Q: A tyrosine on one strand of the target meets both CDR2 and CDR3 of this nanobody. The target is a GIY-YIG nuclease family protein from the FCB group, possibly a single domain of it.

Target sequence: MYFTYILYSKTIDRYYIGYTSDLSKRLEKNNNGNSRSTRSGIPWDIVYYEEYELKTEALARERAIKKRNQESTLNA

Starting nanobody: QVQLQESGGGLVQTGGSLRLSCKASGRGFTTGLMAWSRQAPGKQREFVASIGRILGTTYYSGSVKGRFTVSRDNAKETVYLQMNDLKPEDSAVYYCAALVYSLEDGIVEFYKYWGRGTQVTVSS

Here is the predicted structure of the unmutated complex.
Amino acid sequence: MYFTYILYSKTIDRYYIGYTSDLSKRLEKNNNGNSRSTRSGIPWDIVYYEEYELKTEALARERAIKKRNQESTLNA
Amino acid sequence: QVQLQESGGGLVQTGGSLRLSCKASGRGFTTGLMAWSRQAPGKQREFVASIGRILGTTYYSGSVKGRFTVSRDNAKETVYLQMNDLKPEDSAVYYCAALVYSLEDGIVEFYKYWGRGTQVTVSS
């Protein structure tokens, strides 16, 4: 199973969109400083996700959320 | 559309305990991240604790870590704050907050709601 997910940081009041095969490991990685794009917003929490059987589906959904300006709306 | 109602506040002696509850109500909603904040007179509202819906991950401010425990019951859309070893500096109005999402036509949006607050007073 693959996941398209949205993180929220109350520290910087920002959302981050990604995909993963393991939500728990991804959250841990984003909260222990091992990801450059999320380091400034620690701590993060997963606030939304969608499940997909195929990696390509999760990737397509991630790109669709980012492309439709939902990320900019979420972060406005 | 979503309302948050805190309860369980009151007057307690130093070293005592209280348990706060916050129930979310409305139609067609799902709470995501839920949090507790507090505000003492003349001070800025400060973060206390939060709990995620999906993984149940918790975070605490340094001033309450080890003394307070946040938990939630998703079936009841309710978050709790167990406050132990209370100190006079814990006296404040405690506010519940929730991040709620909607999904329509492939568009996901987030909304923030705050409760009215419940007073906690810790006497010496």

How do they fit together?

A: That tyrosine is target Tyr48. Binder CDR2 lies along target residues 43 to 49, while CDR3 reaches target Ile6, Tyr8 and Tyr15. Numbering runs sequentially along each chain, without an antibody scheme. Every structure and binding effect here comes from a model's assessment of the interface, not from measurement.

Q: Do T31I and V108I make it a better binder?

A: Yes, predicted binding improves, and this mutant becomes the current lead. In CDR3, Val108 rests against target Tyr48 and makes a backbone hydrogen bond to target Gln70. Ile108 loses that bond but adds target Ile6 and Ile65, plausibly filling more hydrophobic space. Position 31 in CDR1 has no stable contact either way, though neither edit is tested alone.

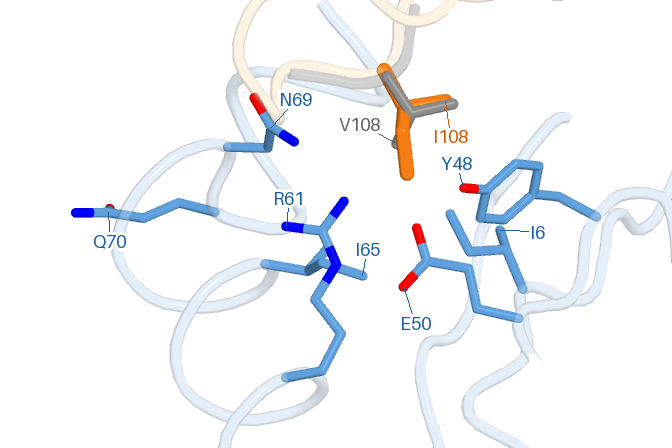
V108I beside target Ile6, Tyr48 and Ile65, with the old side chain gray, the new one orange and target residues blue. Here and below, any dashes link polar atoms that lie close in one sampled model; a bond that most other predictions lack is treated as absent in the text.

Q: Is it true, as my colleague thinks, that L55R binds more poorly than the current lead?

A: Yes, predicted binding is far weaker. Leu55 in CDR2 leans on Leu27 of a target helix, and a charge probably suits that greasy contact badly. The mutant has no reliable pose to inspect.

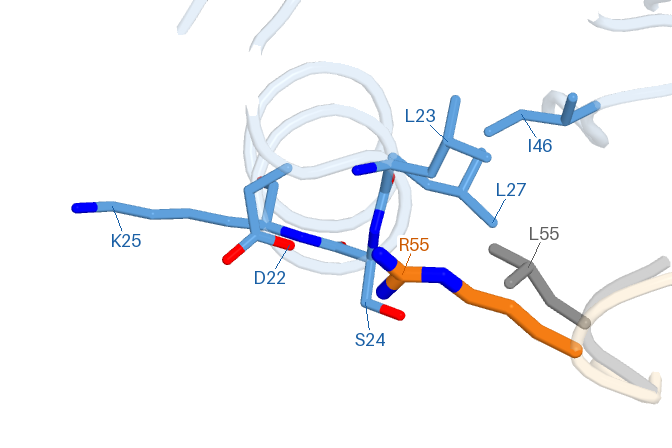
L55R laid onto the earlier design's pose, near target Ser24, Leu27 and Ile46.

Q: Does L33F do anything to binding at all?

A: Not really, it is predicted to be neutral and is not kept. Leu33 in CDR1 touches target Tyr8 and Asp45, whereas phenylalanine meets target Lys10, apparently an even trade.

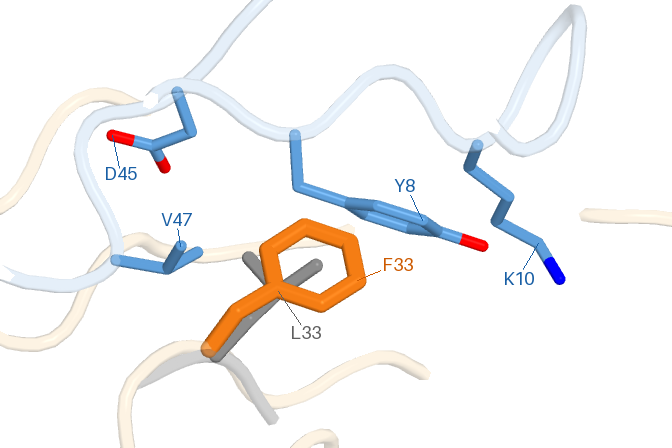
L33F among target Tyr8, Lys10 and Asp45.

Q: How does L103R affect recognition of the target?

A: Modelled recognition improves, and the edit joins the current lead. Leu103 in CDR3 only grazes target Tyr48, Glu50 and Arg61. Arginine hydrogen-bonds to that tyrosine and forms a salt bridge with the glutamate, which seems to outweigh the like charge of target Arg61 nearby.

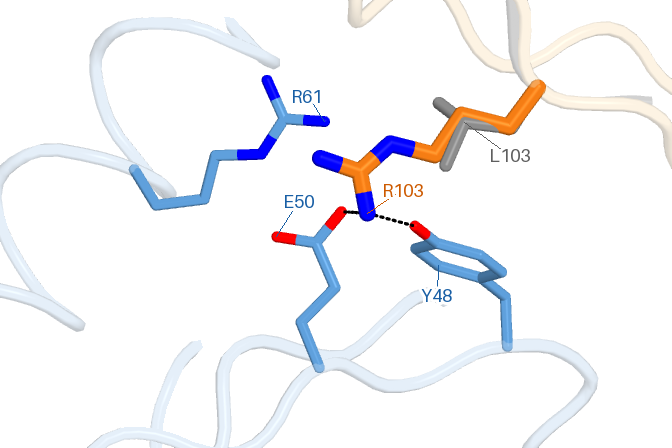
L103R with target Tyr48, Glu50 and Arg61.

Q: Does G32L make a better binder?

A: No, a far worse one, by prediction. Gly32 in CDR1 skims target Ile46 and Val47. With leucine the binder cannot be placed confidently, which suggests too little room.

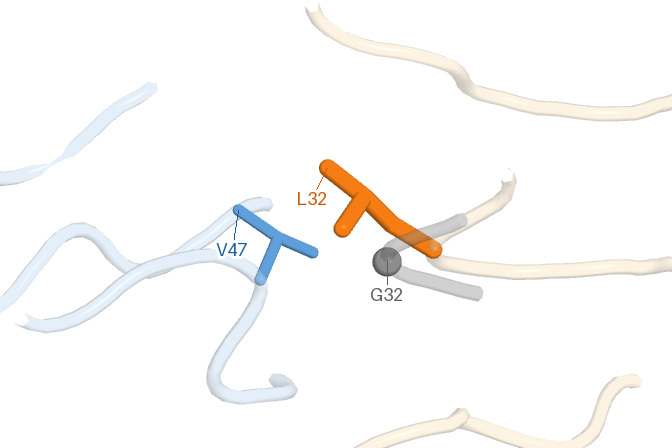
G32L next to target Val47.

Q: My colleague expects I54W to bind more poorly. Is that so?

A: Yes, computed binding falls sharply. Ile54 in CDR2 lies against the target strand from Ile46 to Tyr49. Tryptophan yields no dependable pose, and may be too bulky to fit there.

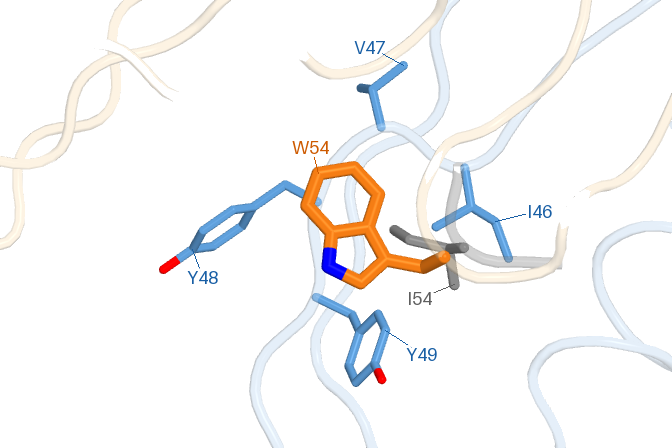
I54W along target Ile46, Val47, Tyr48 and Tyr49.

Q: Does F110T change binding at all?

A: Yes, it is predicted to weaken it greatly. Phe110 in CDR3 nestles among target Ile6, Tyr15, Val47 and Leu74. Small, polar threonine presumably cannot cover this hydrophobic patch, and no convincing complex emerges.

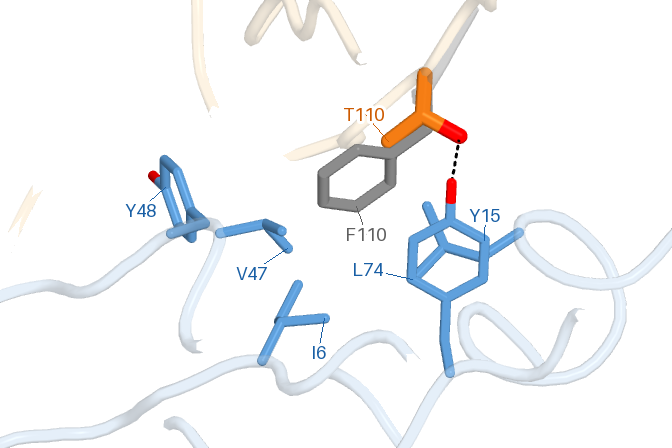
F110T amid target Ile6, Tyr15, Val47 and Leu74.

Q: I wonder what G52S with D105G does to recognition.

A: Predicted recognition suffers badly, leaving the pose uncertain. Gly52 in CDR2 brushes target Asp45, and Asp105 in CDR3 has no lasting contact. Serine might crowd the interface, or glycine might loosen its loop, but the contacts don't settle it.

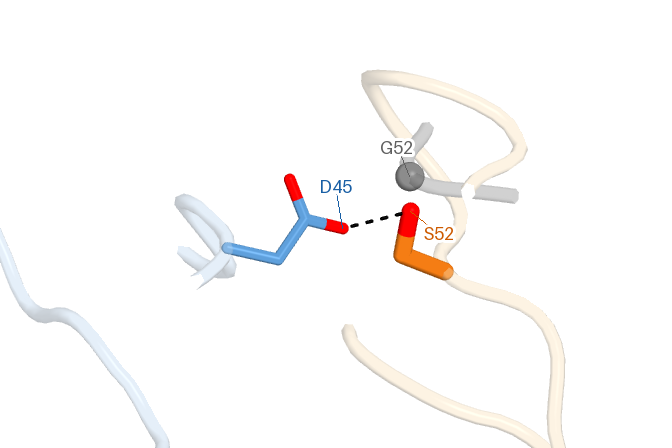
G52S beside target Asp45.

Q: Do G32S, S50A and L99I together improve the binder?

A: No, predicted binding is about the same, so the current lead stands. Ser32 packs against target Val47 and hydrogen-bonds to its backbone, while Ala50 in CDR2 gives up a faint touch on target Lys10. In CDR3, Ile99 keeps target Tyr8 but loses target Tyr15 and Val47. The gains and losses may cancel.

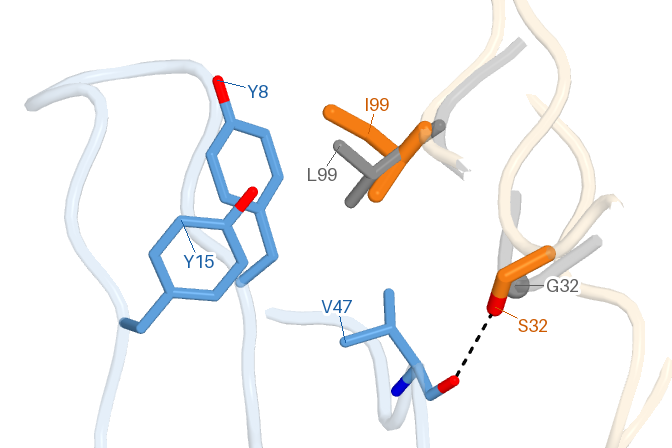
L99I and G32S with target Tyr8, Tyr15 and Val47.

Q: Is my colleague right that F110L binds less well than the current lead?

A: Yes, far less well in the model. Leucine retains target Tyr15 and Leu74 but misses target Ile6 and Val47, and binder Arg103 loses its hydrogen bond to target Tyr48. Hydrophobicity alone seems insufficient without the ring's reach.

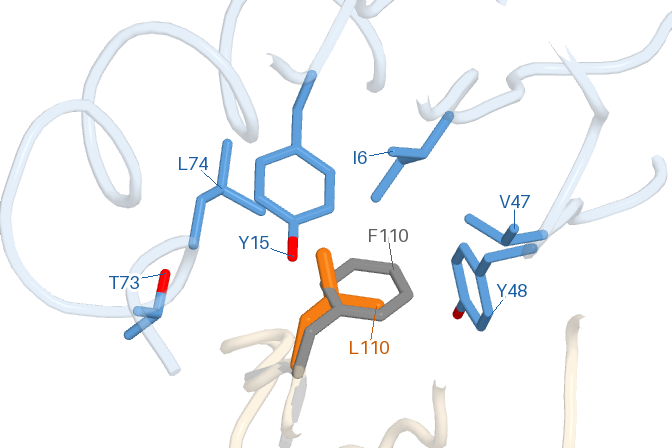
F110L facing target Ile6, Tyr15, Val47 and Leu74.

Q: Do S50G, L55I and F110R have any effect on binding?

A: Yes, they are expected to weaken it severely. Gly50 drops the light contact with target Lys10, and Ile55 still meets target Leu27. Of phenylalanine's partners, Arg110 keeps only target Tyr15. Binder Tyr59 also loses its hydrogen bonds to target Asn31 and Trp44. A charge at the hydrophobic patch is a likely cause, but it is not isolated.

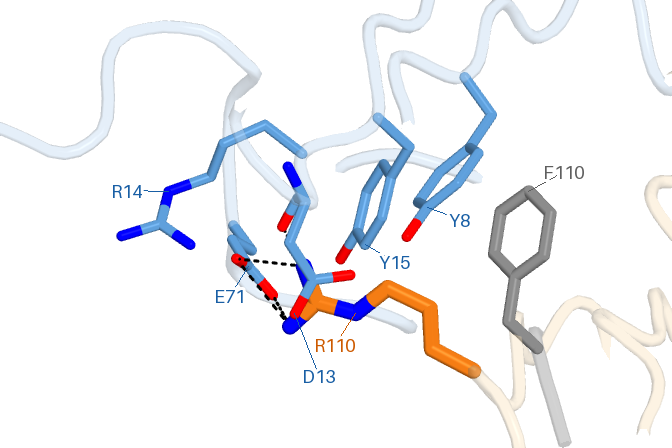
F110R near target Tyr8, Asp13 and Tyr15, with the old binder laid onto the new pose.

Q: What happens to recognition with G32Y?

A: It suffers heavily in the prediction. Glycine lies just within reach of target Ile46 and Val47, while tyrosine gives no trustworthy pose. As with leucine, crowding is the likely reason.

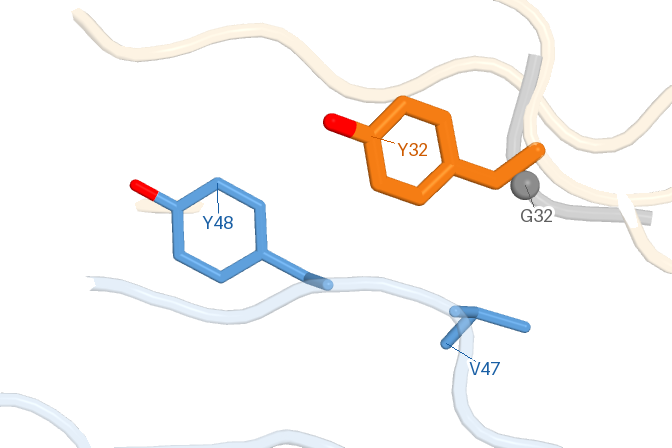
G32Y beside target Val47 and Tyr48.

Q: Do F29G, G32S and I54V make a better binder?

A: Yes, predicted binding improves, and all three enter the current lead. Position 29 in CDR1 has no stable contact before or after. Ser32 settles against target Val47, which glycine only skims. Val54 keeps target Ile46 and Tyr49 but releases target Val47 and Tyr48, and binder Leu55 gains target Ile46. The loops may sit more snugly, though no single edit can take the credit.

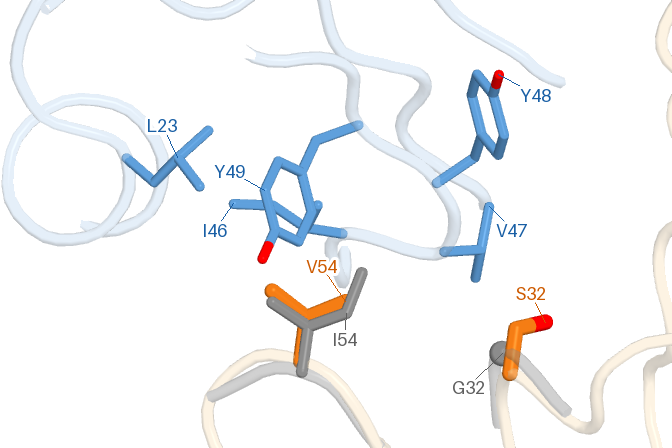
I54V and G32S along target Ile46, Val47, Tyr48 and Tyr49.

Q: My colleague suspects that S32N with F110Y binds more poorly. Do you agree?

A: Yes, modelled binding is much poorer, with no reliable pose. Asparagine may be too large where Ser32 meets target Val47, or tyrosine's hydroxyl may be unwelcome in the hydrophobic patch around binder Phe110. This mutant cannot separate the two.

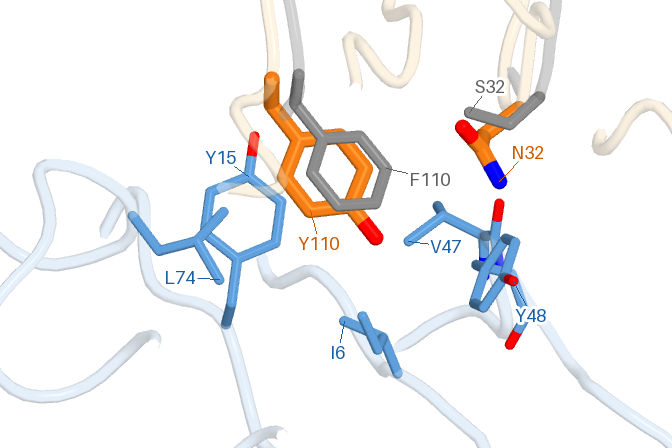
F110Y and S32N laid onto the earlier design's pose, near target Ile6, Tyr15, Val47 and Leu74.

Q: Do L33Y, L55Y and I107V do anything to binding?

A: Yes, they weaken predicted binding greatly. Tyr33 trades target Tyr8 for Asp45. Tyr55 trades target Leu27 for Leu23 and hydrogen-bonds to the backbone of target Ser24. Val107 in CDR3 still touches target Arg68, while binder Tyr59 loses its bond to the backbone of target Trp44. The larger rings may displace the loops, though the edits are not separated.

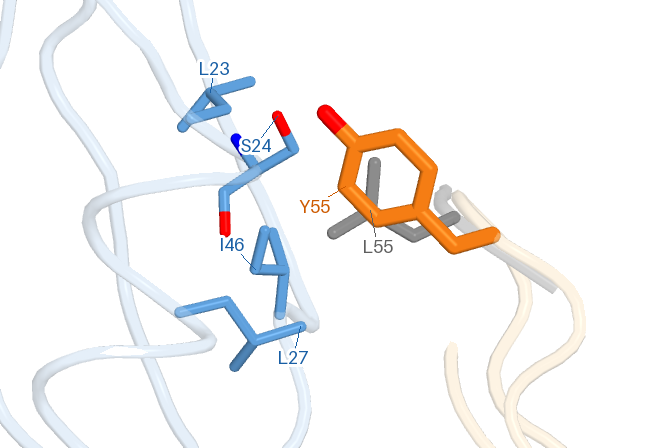
L55Y among target Leu23, Ser24, Leu27 and Ile46.

Q: How do L33M and F110I affect recognition?

A: Computed recognition drops steeply. Met33 preserves the contact with target Tyr8. Ile110 holds target Ile6, Tyr15 and Leu74, but both it and binder Leu99 lose target Val47. That fits a need for phenylalanine's shape, although methionine may contribute.

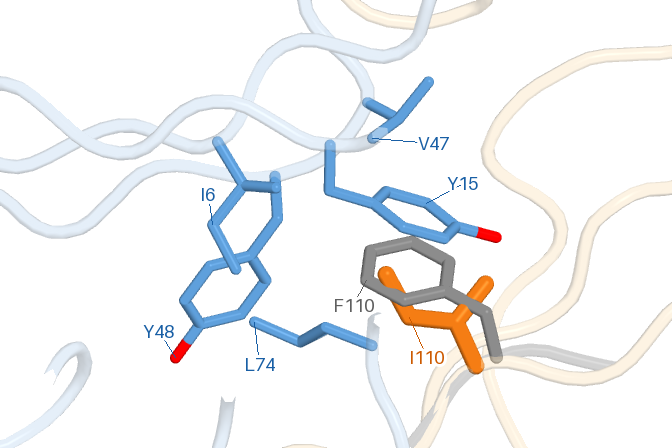
F110I with target Ile6, Tyr15, Val47 and Leu74.

Q: Which design comes out best overall?

A: The one carrying F29G, T31I, G32S, I54V, L103R and V108I. It is predicted to bind far better than the start, with a confidently modelled interface.

Final nanobody: QVQLQESGGGLVQTGGSLRLSCKASGRGGTISLMAWSRQAPGKQREFVASIGRVLGTTYYSGSVKGRFTVSRDNAKETVYLQMNDLKPEDSAVYYCAALVYSREDGIIEFYKYWGRGTQVTVSS

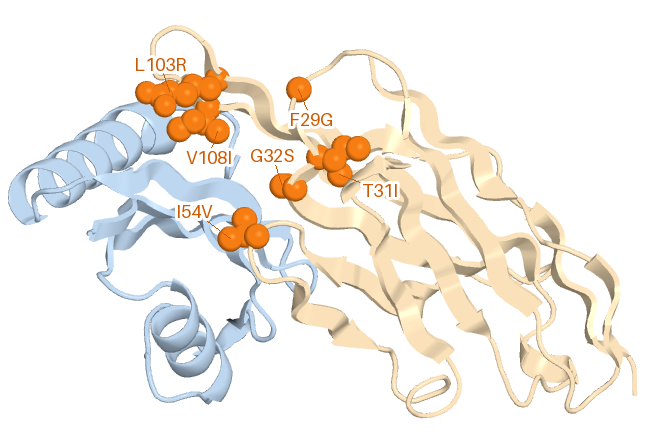
The whole final complex, with the target pale blue, the binder pale orange and side chains that differ from the start as orange spheres.

Q: So what does this target want from a binder?

A: The predictions favor a closely fitted hydrophobic centre. In CDR3, that means Phe110 against target Ile6, Tyr15, Val47 and Leu74, supported by aliphatic Leu99 and Ile108. They favor compact side chains facing the target's Ile46 to Tyr49 strand: glycine or serine at binder position 32, and valine or isoleucine at 54. Binder Leu33 covers target Tyr8, and binder Leu55 covers target Leu27.

Around that centre they favor matched polar partners: binder Arg103 with target Tyr48 and Glu50, binder Lys112 with target Asp13, and binder Tyr59 with target Asn31 and the Trp44 backbone. In the binder, they argue against bulk at 32 or 54, arginine at 55, and replacing Phe110.